The target was the RNA-binding protein KhpA from Actinomycetota: MDEGAQDITELVKGIVLALVDEPDQAEVTSVYEGETIIVSIQVTPDDVGKIIGRQGRIIKSIRTLARAASSLGDGEQVEVEVLD

The starting binder was a nanobody, numbered here sequentially rather than by an antibody scheme: EVQLQASGGGFVQPGGSLRLSCAASGYIYSIPIMGWFRQAPGKEREFVSAITLGKIRRTYYADSVKGRFTISRDNSKNTVYLQMNSLRAEDTATYYCAPLVMRGGRLEPLEYDYWGQGTQVTVSS

The site lay across the target's β-strands, with acidic E27, E33, E79 and E81 around hydrophobic V31 and I38, and extended to D24 and the loop residues V43, T44, L83 and D84. All structures and binding effects here are model predictions, and experiments might show otherwise.

The first round made the CDR2 replacements K55L and R58G, and the verdict was greatly reduced predicted binding. K55 had hydrogen-bonded to target D24 and E27, and R58 had rested against target D84. The variant had no reliable pose, perhaps because two positive charges had left an acidic surface.

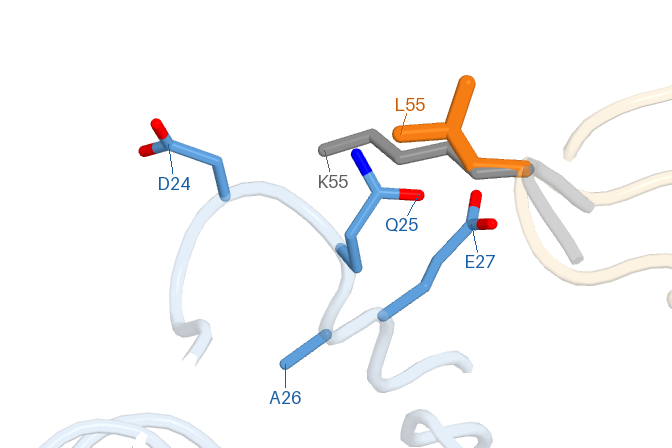
K55L, overlaid on the earlier pose near target D24 and E27, with the old side chain gray, the new one orange and target residues blue. Only one of the repeated predictions is pictured each time, with dashes for its possible hydrogen bonds; some don't hold up in repeat predictions, and the text doesn't count them.

Bearing I31D in CDR1 and G104E in CDR3, the binder was predicted to bind much less strongly. I31 had grazed target V31, and the G104 backbone had bonded to target E81. The added acids may have been repelled, but no dependable complex emerged to show this.

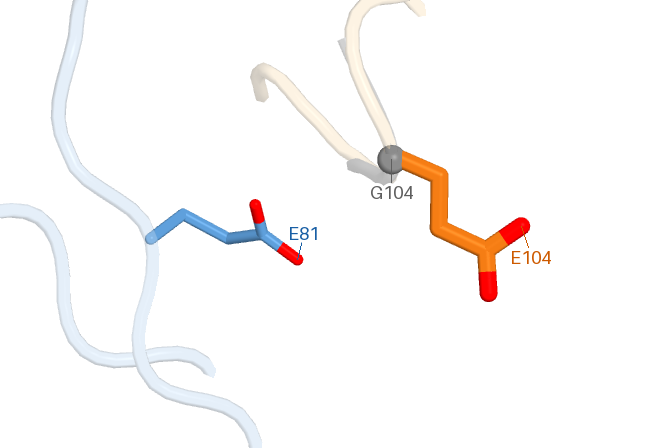
G104E, overlaid on the earlier pose beside target E81.

I56W with L110K appeared highly detrimental to modelled binding. I56 in CDR2 had nestled against target Q42, V43 and T44, and L110 in CDR3 against target V31. Either tryptophan's bulk or lysine's charge could explain why the variant found no settled position.

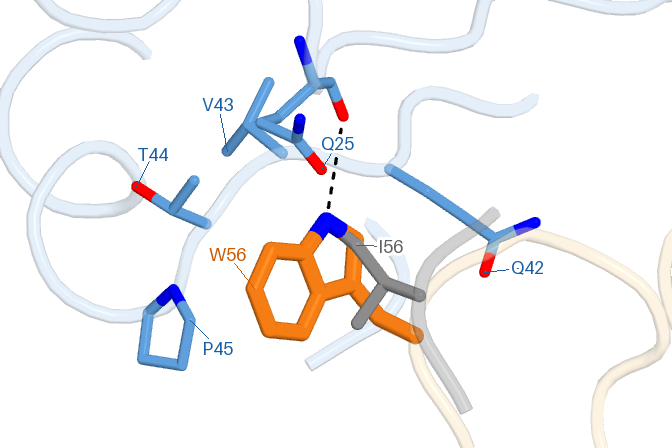
I56W beside target Q42, V43 and T44.

The binder with Y27A and G104D was a predicted hit comparable to the parent sequence. Position 27 in CDR1 made no lasting contact either way. D104 kept the backbone bond to target E81 despite their like charges, so glycine seemed dispensable there.

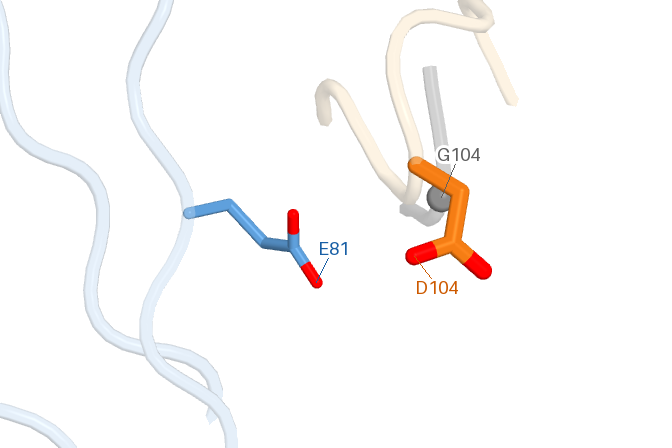
G104D beside target E81.

For K55S with P109L, the verdict was a steep drop in predicted binding, with no trustworthy pose. Serine probably could not reproduce lysine's bond to the target D24 backbone. P109 had only brushed target E33, but it may have helped shape CDR3.

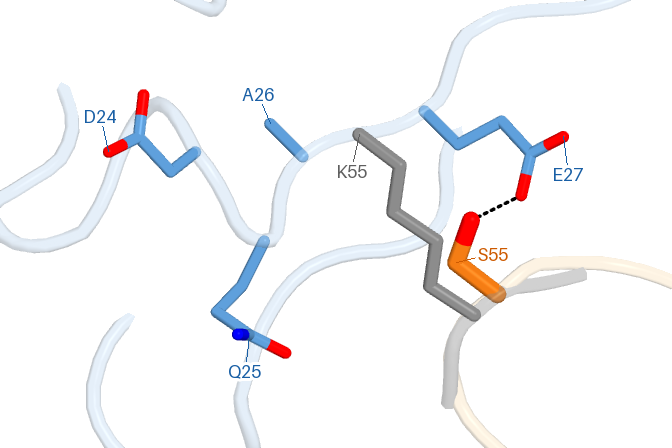
K55S near target D24 and E27.

Carrying the CDR1 replacements Y27P and P32F, the binder was expected to bind less strongly. P32 had sat against target S40, whereas the larger F32 lay against target E27 and T29. Binder R58 gained a bond to the target L83 backbone, and position 27 still had no steady contact. Moving a proline may have disturbed the loop.

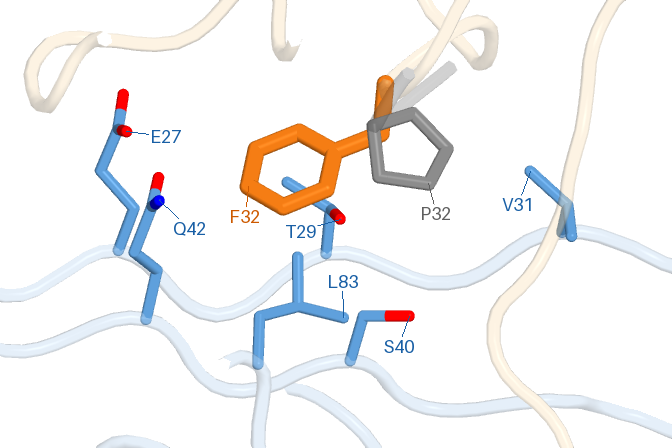
P32F among target E27, T29 and S40.

S30N with M102K appeared beneficial to predicted binding, and this variant became the parent sequence. In CDR3, M102 had simply leaned on target L83. K102 kept that contact and, on the target, added packing against E81, a hydrogen bond to the V82 backbone and a salt bridge with D84. Binder L110 also gained contact with target E33. Since N30 in CDR1, like serine, only skimmed the surface, lysine was the likelier contributor.

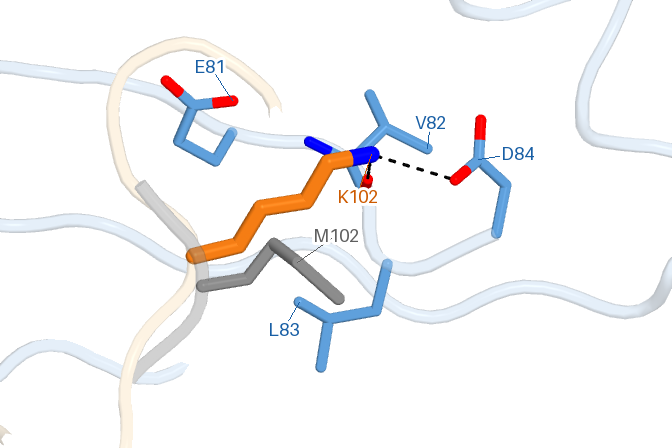
M102K beside target E81, V82, L83 and D84.

With N30G and E111G, the binder was computed to be about as strong a hit as the parent sequence. G30 gained a backbone bond to target T29, while G104 lost its bond to target E81, possibly an even trade. Position 111 in CDR3 grazed target E33 before and after. Neither replacement was kept.

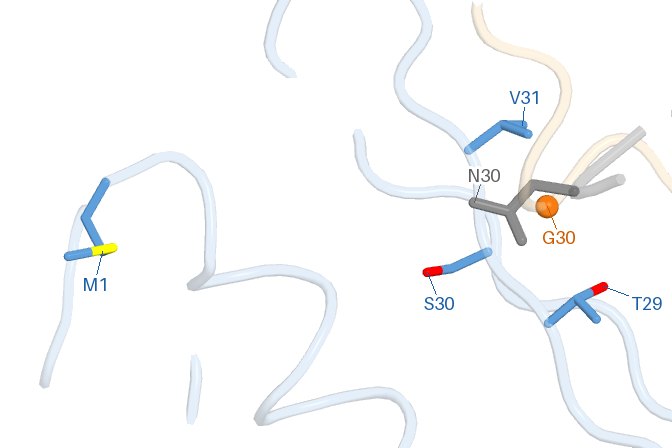
N30G near target T29, S30 and V31.

The verdict on I33L with I56L was improved predicted binding, and both entered the parent sequence. L33 in CDR1 met target L83 as isoleucine had. L56 retained the packing against target Q42, V43 and T44 and the backbone bond to Q42, and also reached target Q25. Leucine's later branch point may have fitted better, though the two replacements were not separated.

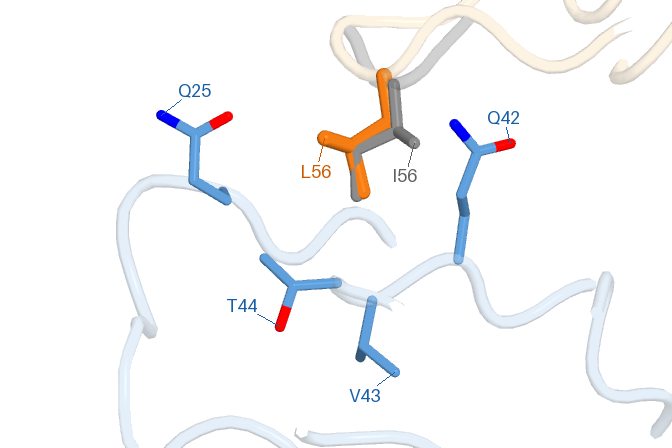
I56L among target Q25, Q42, V43 and T44.

Bearing L33W and R103K, the binder was modelled as binding far more weakly, and its placement was uncertain. R103 in CDR3 had lain on target I38 and formed salt bridges with target E33 and E79. Lysine kept the charge but not arginine's broad bonding group, while tryptophan may have crowded target L83, where L33 had rested.

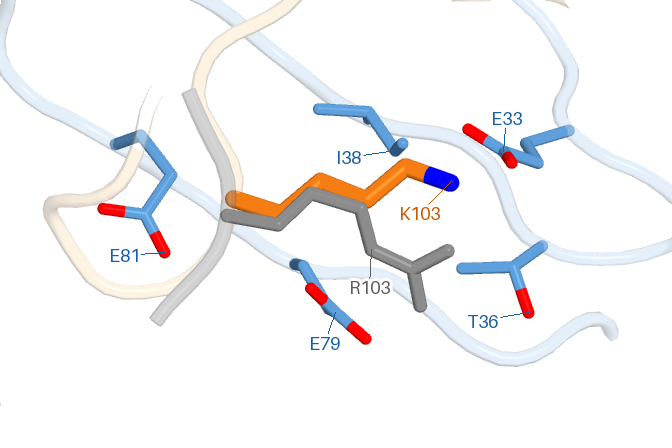
R103K, overlaid on the earlier pose near target E33, I38 and E79.

G104A with L110Q appeared very damaging to predicted binding and yielded no credible pose. The G104 backbone had bonded to target E81, and L110 had lain against target E33. Because position 104 had already accepted aspartate, suspicion fell more on exchanging leucine for polar glutamine.

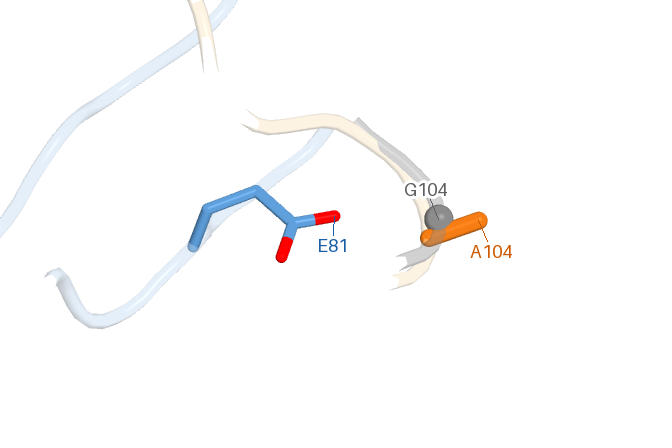
G104A, overlaid on the earlier pose beside target E81.

The binder with L56I and L110R was a much weaker predicted hit than the parent sequence, with no well-defined complex. Isoleucine at 56 had served in earlier designs, which pointed toward R110. Although target E33 offered an opposite charge, this position seemed to need leucine's nonpolar shape more.

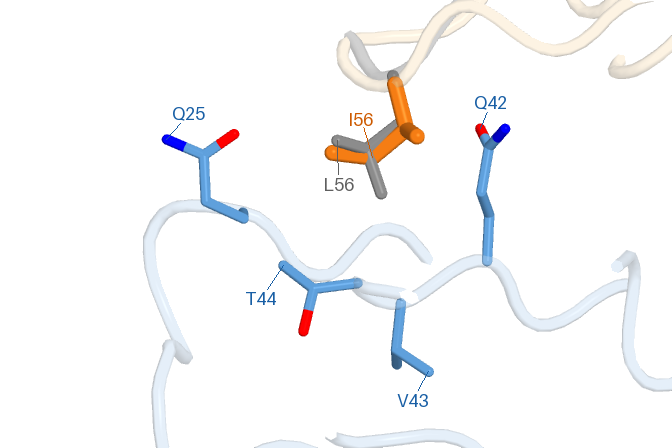
L56I among target Q25, Q42, V43 and T44.

For R57V with E111G, the verdict was stronger predicted binding, and the pair was carried forward. R57 in CDR2 had just touched target Q42, and V57 made no steady contact. G111 formed a backbone bond to target E33, which E111 had not. Removing an acid near E33 plausibly helped, but E111G had brought neither this bond nor a gain alongside N30G, so its effect may have depended on context.

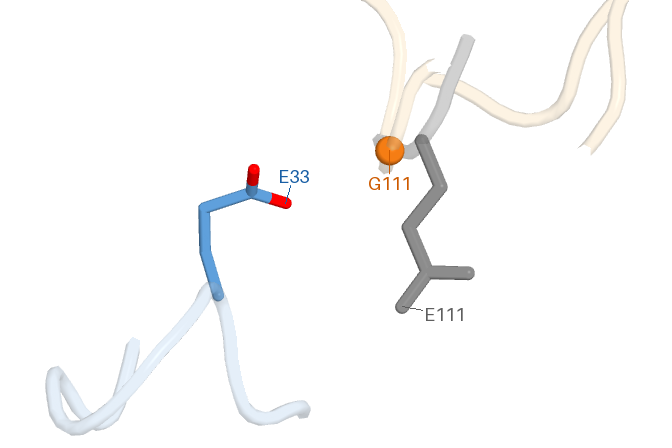
E111G beside target E33.

Given V101I and K102M in CDR3, the binder was predicted to bind less strongly. I101 packed against target I38 as valine had, while binder R103 traded its I38 contact for a salt bridge with target E33. M102 retained only target L83, giving up E81, V82 and D84. This mirrored the earlier gain and supported lysine at 102, although V101I may have contributed.

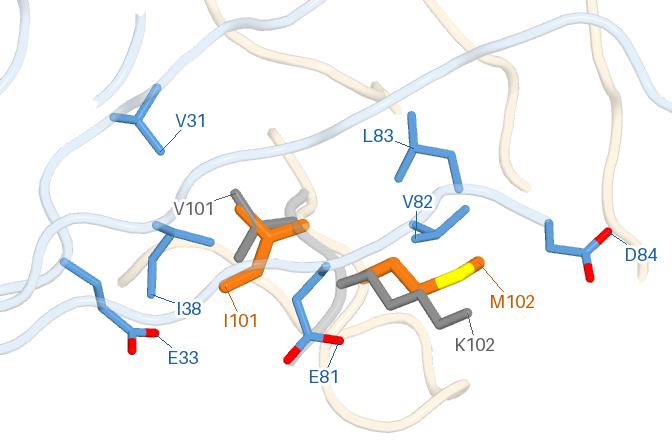
K102M and V101I near target I38, E81, V82, L83 and D84.

R103Q with L110Y appeared strongly detrimental to computed binding. Q103 still lay on target I38, but the salt bridge with target E79 became a neutral hydrogen bond. Y110 kept leucine's contact with target V31 and lost the one with E33. Both lost charge pairing and poorer fit were plausible causes.

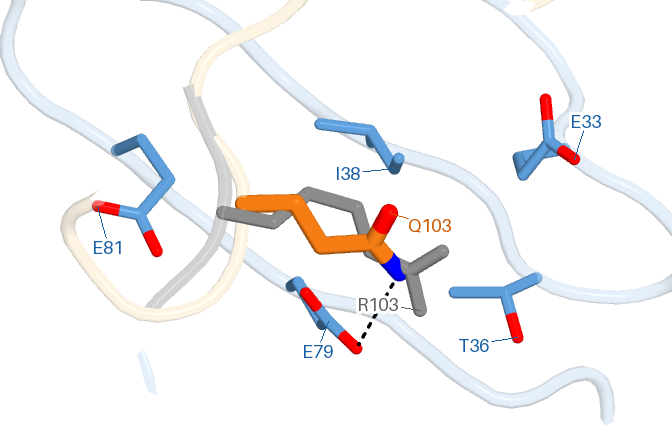
R103Q near target I38 and E79.

The binder with R58G and V101P was a far weaker predicted hit than the parent sequence and could not be placed reliably. R58 had bonded to the backbone of target L83 and D84, which glycine had no side chain to reach. Proline may also have distorted CDR3 where V101 had met target I38.

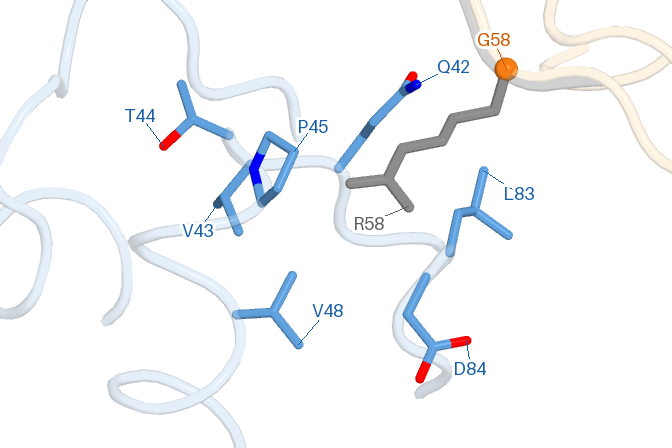
R58G, overlaid on the earlier pose near target L83 and D84.

The verdict on R58K with G104N was essentially unchanged predicted binding, and the parent sequence stayed. N104 preserved the backbone bond to target E81. K58 lost arginine's bonds to target L83 and D84 and only brushed target Q42 and D84, suggesting that those bonds were not essential, at least with the positive charge retained.

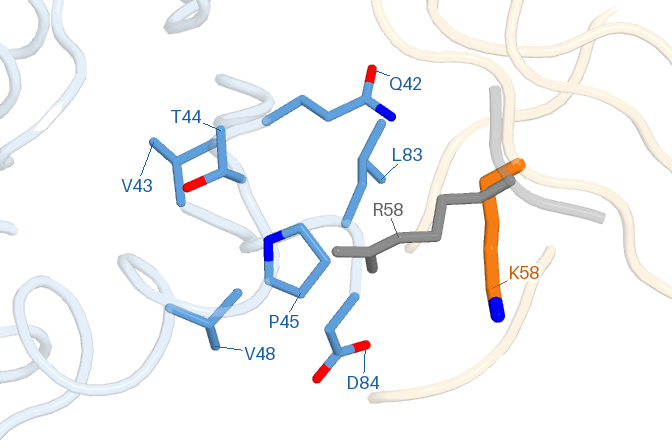
R58K near target Q42, L83 and D84.

The best design overall carried S30N, I33L, I56L, R57V, M102K and E111G. It was predicted to bind far better than the start, with a confidently modelled interface: EVQLQASGGGFVQPGGSLRLSCAASGYIYNIPLMGWFRQAPGKEREFVSAITLGKLVRTYYADSVKGRFTISRDNSKNTVYLQMNSLRAEDTATYYCAPLVKRGGRLEPLGYDYWGQGTQVTVSS

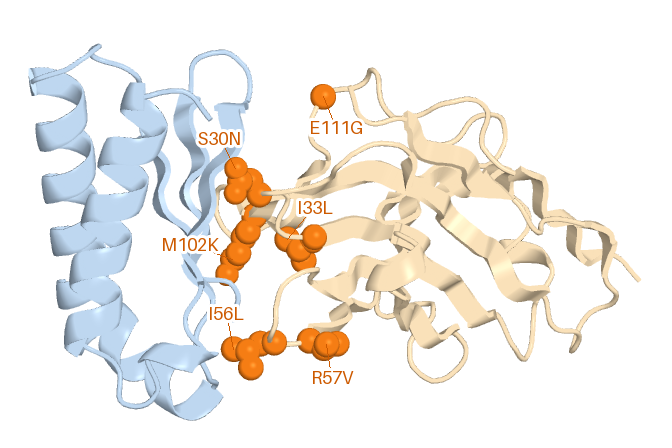
The whole final complex, with the target pale blue, the binder pale orange and the side chains that differ from the start as orange spheres.

The predictions favored a binder that met this acidic face with long, positively charged side chains and close aliphatic packing. The best-supported choice was K102, reaching from target E81 to D84. The favored designs also kept R103 by target I38 and E79, K55 by target D24 and E27, and arginine or lysine at 58 by target D84. Packing came from binder L33 on target L83, L56 on target Q25 and Q42 to T44, V101 on target I38, and L110 on target V31 and E33, with P32 against target S40. Backbone bonds came from G111 to target E33 and from position 104, which tolerated aspartate and asparagine, to target E81.

The predictions disfavored variants that removed those positive charges, swapped R103 for lysine, put aromatics at 32, 33 or 56, introduced proline at 101, or replaced L110 with a charged, polar or aromatic residue. Every round paired two replacements, so these preferences for individual positions remained inferences.